# Shaping a minibinder for an ANTAR domain-containing protein

The surface this binder covers is a patch of methionine, valine, leucine and alanine side chains, presented by the helices of an ANTAR domain-containing protein from Streptomycetaceae. Loops border the patch, offering backbone groups for hydrogen bonds, and arginines and a lysine give its rim a positive charge.

The target sequence is: MSTIEPADREAASPARVAADGQAEDGPGVAELEAEIDRLRTEVTQLRQAMASRSVNDQARGMVMVMARCPPQVAWEVLVEVSQHTNTKLREVAAALVATAHGRTKLPQPLGAELAAALRRRR

The starting design, an 84-residue minibinder, is: SRAGVRSILGVVARIDPGLYSEKTFEELVELLSGYPLKEAVARLKAYVSRHVPDKQKRQHLFNMIDIMYEVYKDEDEAERAAAQ

The binder's helix 4 supplies most of the interface. Its M64, I67 and M68 gather around the target's M66, while its N63 reaches the target backbone and its D66 and E75 pair with charges on the rim. Helix 1 adds V11 and R14 alongside.

All structures and changes in binding described here are a computational model's predictions, not laboratory observations. Each variant is built on the best design so far and compared with it.

## The polar anchors and the helix 1 flank

The first variant combines N63I and E75L in helix 4, and predicted affinity decreases sharply. In the starting design, the binder's N63 hydrogen-bonds to the backbone of target T99 and T104, and E75 forms a salt bridge with target R122. Isoleucine and leucine side chains can make neither interaction, and the variant has no reliably predicted position on the target. Either loss, or both, could be responsible.

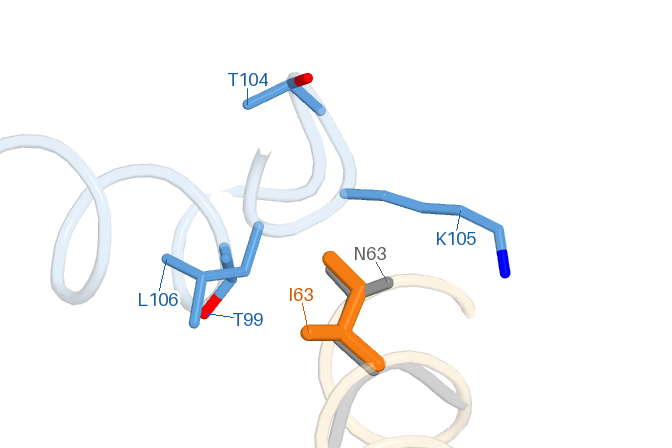
N63I overlaid on the earlier design's pose, with the old side chain in gray, the new one in orange and target T99, T104, K105 and L106 in blue. These views use one predicted model apiece and draw its polar contacts as dashes; some don't hold up in repeat predictions, and the text doesn't count them.

Pairing V11A in helix 1 with Y72F in helix 4 is predicted to diminish binding. The binder's V11 rests against target M66, whereas the shorter alanine only grazes V65 and M66. Phenylalanine at 72 keeps the contact that tyrosine makes with target R122, and the binder as a whole shifts. Thinner packing at 11 is a plausible cause, though the missing tyrosine hydroxyl cannot be ruled out.

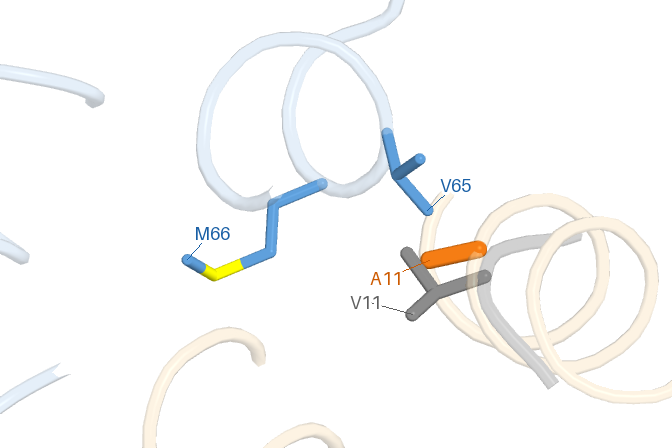
V11A beside target V65 and M66.

R14I, alone in helix 1, is predicted to be highly damaging. The binder's arginine lies along target V65 and R68 and hydrogen-bonds to the V65 backbone. Isoleucine removes a positive charge that sits close to R68, yet no convincing complex emerges. The arginine's reach and hydrogen bond appear to outweigh any repulsion between the like charges.

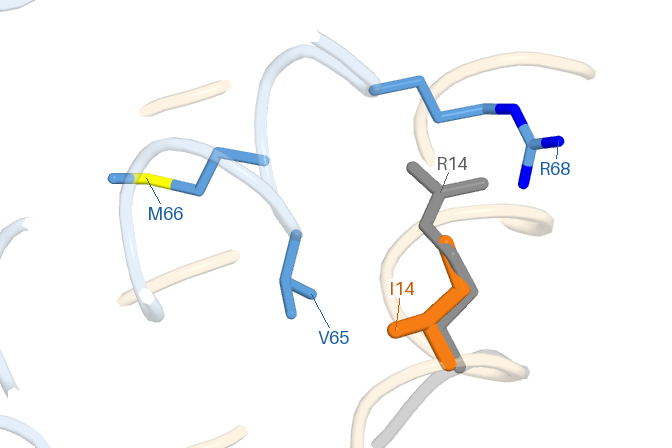
R14I superimposed on the earlier pose, near target V65, M66 and R68.

One position along, I15Y brings a large decrease in predicted affinity. Both isoleucine and tyrosine merely brush target V65, and elsewhere the binder's H60 even gains a contact with target M62. The contacts do not explain this result.

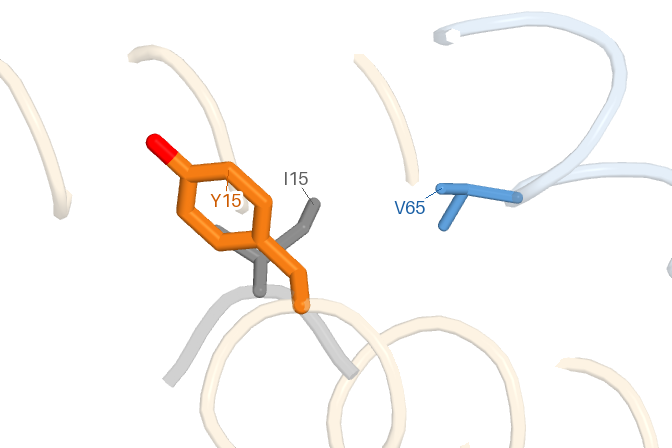
I15Y next to target V65.

Back in helix 4, N63S is predicted to diminish binding. Serine still touches target T99 and hydrogen-bonds to its backbone, but the bond to T104 is gone. The binder's Q56 also stops leaning on target H101. Asparagine's longer amide side chain seems able to span backbone sites that a small hydroxyl cannot, so being polar is probably not enough here.

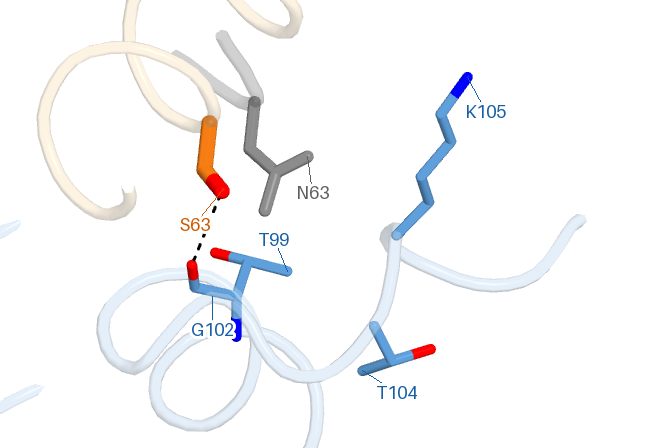
N63S among target T99, G102, T104 and K105.

With R14H in helix 1 and E75F in helix 4, predicted affinity decreases steeply. The substitutions replace the arginine that bonds to the backbone of target V65 and the glutamate that pairs with target R122, and the binder's placement becomes uncertain. Histidine is shorter than arginine and phenylalanine has no charge, so either could cost the binder an anchor.

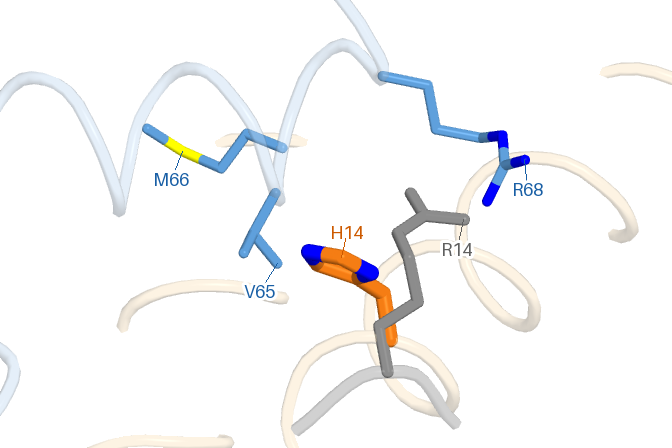
R14H laid over the earlier pose, with target V65, M66 and R68.

The single substitution R14M is predicted to diminish binding greatly. Methionine resembles the long, flexible stem that arginine lays against target V65 and R68, but it cannot donate a side-chain hydrogen bond. No dependable binding arrangement is found. Together with the isoleucine and histidine variants, this suggests that position 14 needs both length and a hydrogen-bonding tip.

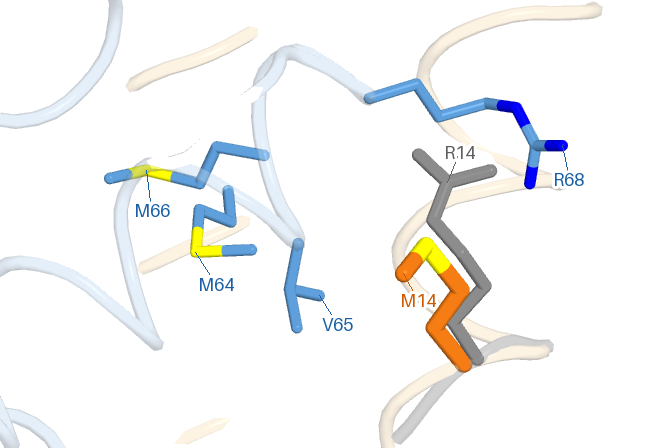
R14M on the earlier pose, alongside the target's M64, V65, M66 and R68.

## Helix 4 along the charged rim

V71S is predicted to boost binding. The binder's valine sits against target A115, L118, R119 and R122. Serine keeps the A115 contact and gives up the other packing, but it hydrogen-bonds to R122 through both its side chain and its backbone. Next door, the binder's E70 loses its backbone hydrogen bond to target R119.

A small polar residue apparently suits this arginine-lined edge better than a branched hydrophobic one. The V71S variant replaces the starting design as the best design so far, and S71 is carried forward.

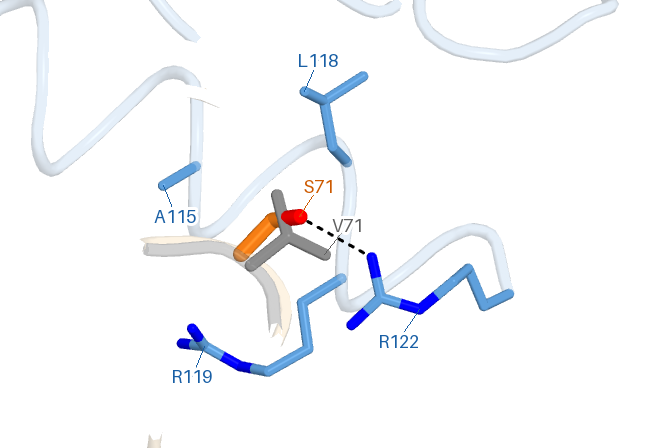
V71S facing target A115, L118, R119 and R122.

Adding D66P and E70Q is predicted to be very damaging. The binder's D66 forms a salt bridge with target K105, while proline makes no lasting contact. Q70 settles against target A115, which E70 only skims, and the binder's R14 gains packing on target V65. Proline may cost both a charge pair and the regular shape of helix 4, since it lacks a backbone hydrogen bond donor, but its effect cannot be separated from that of E70Q.

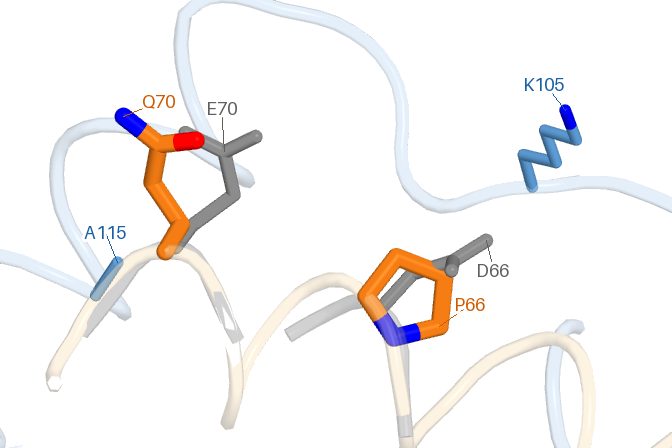
D66P and E70Q with target K105 and A115.

## The hydrophobic face of helix 4

When M64I is combined with I67M, predicted affinity decreases by a wide margin. The binder's M64 covers target M62 and M66, and I67 lies against target M66 and L114. The variant simply exchanges these side chains, yet it cannot be placed on the target with confidence. Shape probably matters as well as hydrophobicity, since isoleucine branches next to the backbone while methionine is long and pliable.

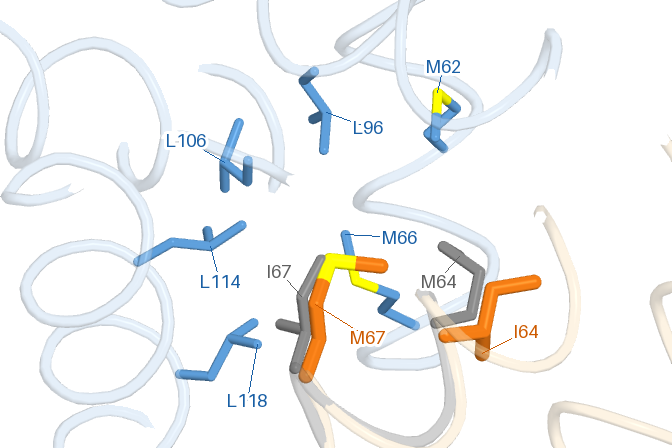
M64I and I67M overlaid on the earlier pose, among target M62, M66, L96, L106, L114 and L118.

I67W by itself is predicted to be severely damaging. It puts a broad, rigid indole where the binder's compact isoleucine meets target M66 and L114, and the complex is no longer well defined. Tryptophan is hydrophobic too, so the likely problem is a lack of room.

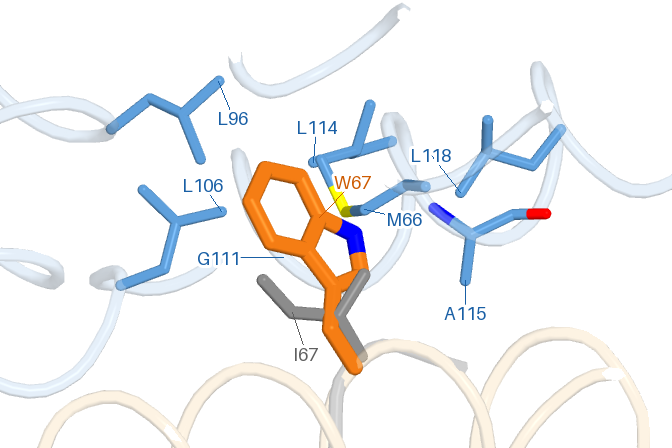
I67W on the earlier pose, with target residues including M66, L106, L114 and L118.

The pair M68Q and E70I is predicted to diminish binding substantially. The binder's M68 is part of the cover over target M66, whereas E70 makes only glancing contact with target A115 and R119. No trustworthy pose results. A polar amide may fit poorly against methionine, and isoleucine may be ill suited to the rim, but this variant does not distinguish the two.

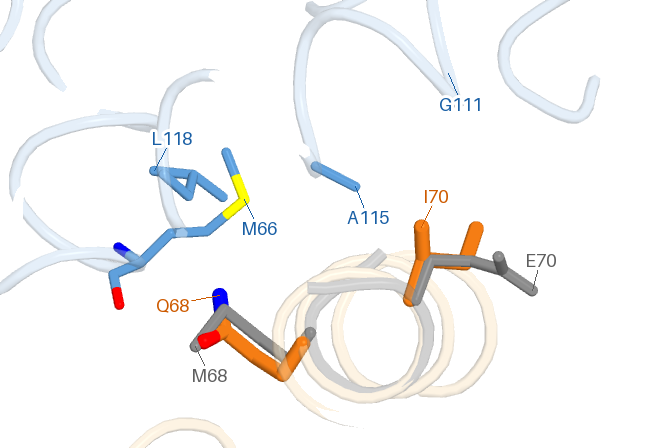
M68Q and E70I superimposed on the earlier pose, near target M66, G111, A115 and L118.

For N63T with I67F, the outcome is a large decrease in predicted affinity. Threonine lacks the reach of the asparagine that bonds to target T99 and T104, and phenylalanine is bulkier than the isoleucine beside target M66 and L114. The binding mode is unresolved. Both explanations agree with the single substitutions N63S and I67W, and both may contribute.

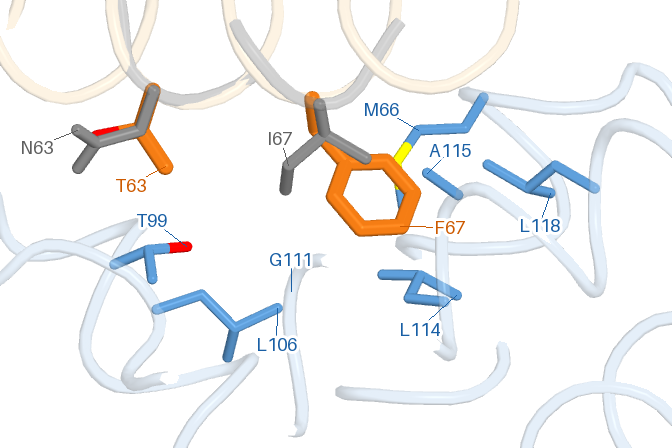
N63T and I67F laid over the earlier pose, with target residues including M66, T99, L106 and L114.

M68A alone is predicted to be strongly damaging. The binder's methionine reaches target M66, but alanine has no persistent contact with the target. Because nothing else is substituted, the loss traces to position 68, where a long nonpolar side chain probably helps bury the target's methionine.

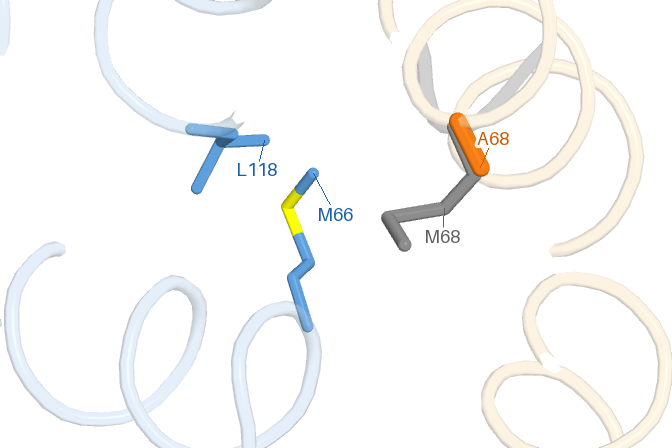
M68A opposite target M66 and L118.

## Helix 4 on either side of the central patch

At the rim, S71E causes predicted affinity to decrease sharply. The binder's serine fits against target A115 and hydrogen-bonds to R122, while the glutamate variant has no clear docking position. An acid might seem a natural partner for target R119 and R122, but nearby opposite charges do not guarantee a salt bridge. With serine favored over valine and glutamate far behind, small size may matter more than charge.

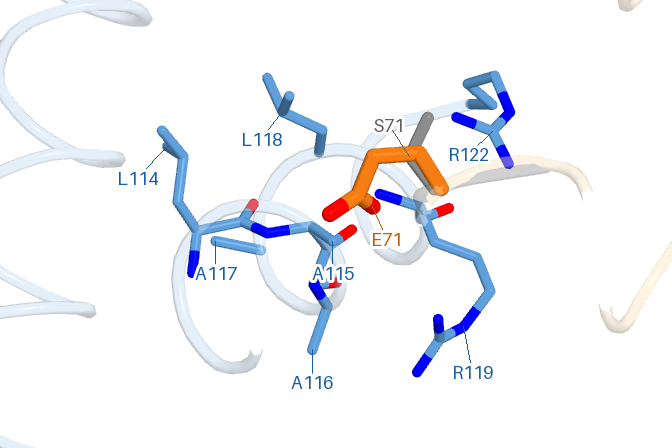
S71E on the earlier pose, with target residues including A115, L118, R119 and R122.

Together, H60Y and M64W are predicted to boost binding greatly. The binder's H60 contacts target A100, whereas Y60 spreads across M62, M66, T99 and A100. W64 keeps methionine's contact with target M66, though not with M62. Helix 1 also engages more fully: R14 gains packing on target V65 and a hydrogen bond to the M66 backbone, and I15 now meets M66.

In exchange, the binder's Q56 no longer rests on target H101, and N63 loses its packing and hydrogen bond with target T99. The larger aromatic rings plausibly cover the hydrophobic patch well enough to outweigh these losses, although neither is tested alone. This variant becomes the best design so far, and both substitutions are kept.

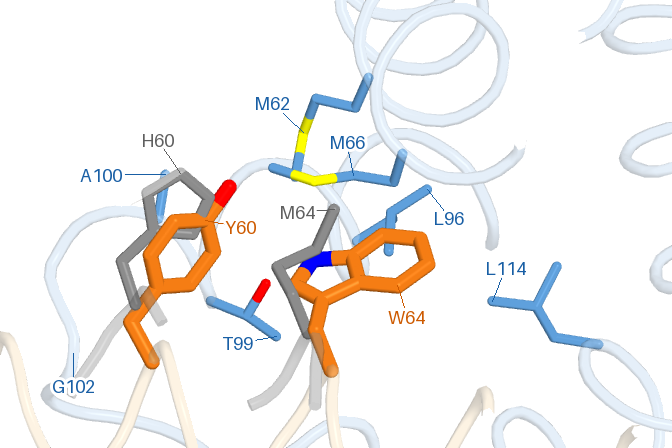
H60Y and M64W among target M62, M66, L96, T99, A100, G102 and L114.

On that background, E70N with Y72L is predicted to be highly damaging. The binder's E70 has only a faint contact with target A115 and R119, while Y72 lies against target R122. With both replaced, the binder cannot be positioned reliably. Leucine lacks the flat aromatic face that suits an arginine, and asparagine removes a negative charge near a positive rim, so either may be at fault.

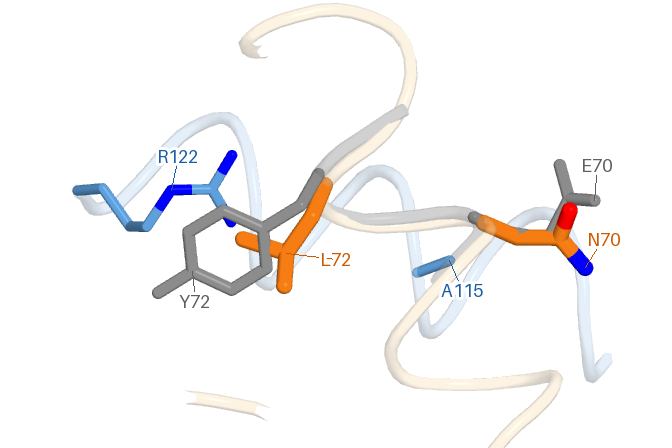
E70N and Y72L overlaid on the earlier pose, beside target A115 and R122.

## The interface as a whole

The best design overall carries H60Y, M64W and V71S. Its predicted affinity is far higher than that of the starting design, and its interface is modelled with confidence.

Its sequence is: SRAGVRSILGVVARIDPGLYSEKTFEELVELLSGYPLKEAVARLKAYVSRHVPDKQKRQYLFNWIDIMYESYKDEDEAERAAAQ

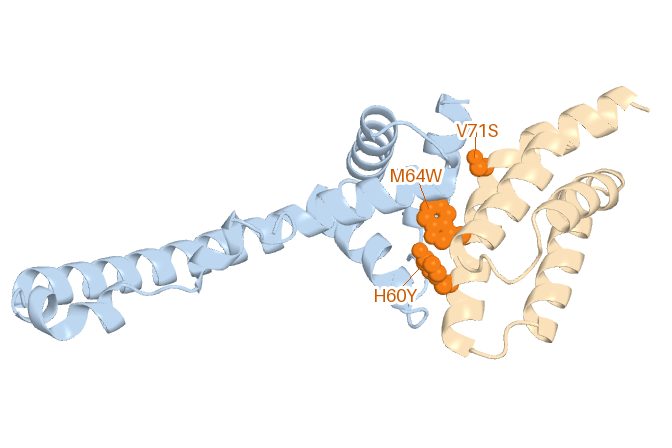
The whole final complex, with the target in pale blue, the binder in pale orange and the side chains changed by H60Y, M64W and V71S as orange spheres.

The predictions favor a binder that surrounds the target's M66 and its neighbors with well-fitted hydrophobic side chains. On helix 4, that means the aromatic pair Y60 and W64, a compact isoleucine at 67 against target L114, and methionine retained at 68, even though its direct contact is not evident in the final complex. On helix 1, V11 and I15 complete the cover.

Around that center, the predictions favor polar residues of the appropriate reach: arginine at 14 for the backbone of target V65 and M66, asparagine at 63 for the backbone of target T104, and a small serine at 71 for target R122. The binder's Y72 and E75 also engage R122, although they are only ever changed alongside other positions.

The predictions argue against replacing the binder's R14, shortening N63 or M68, or introducing tyrosine at 15, tryptophan at 67 or glutamate at 71. Proline within helix 4 and hydrophobic replacements for the rim's acidic partners are also best avoided, though that evidence comes only from paired substitutions.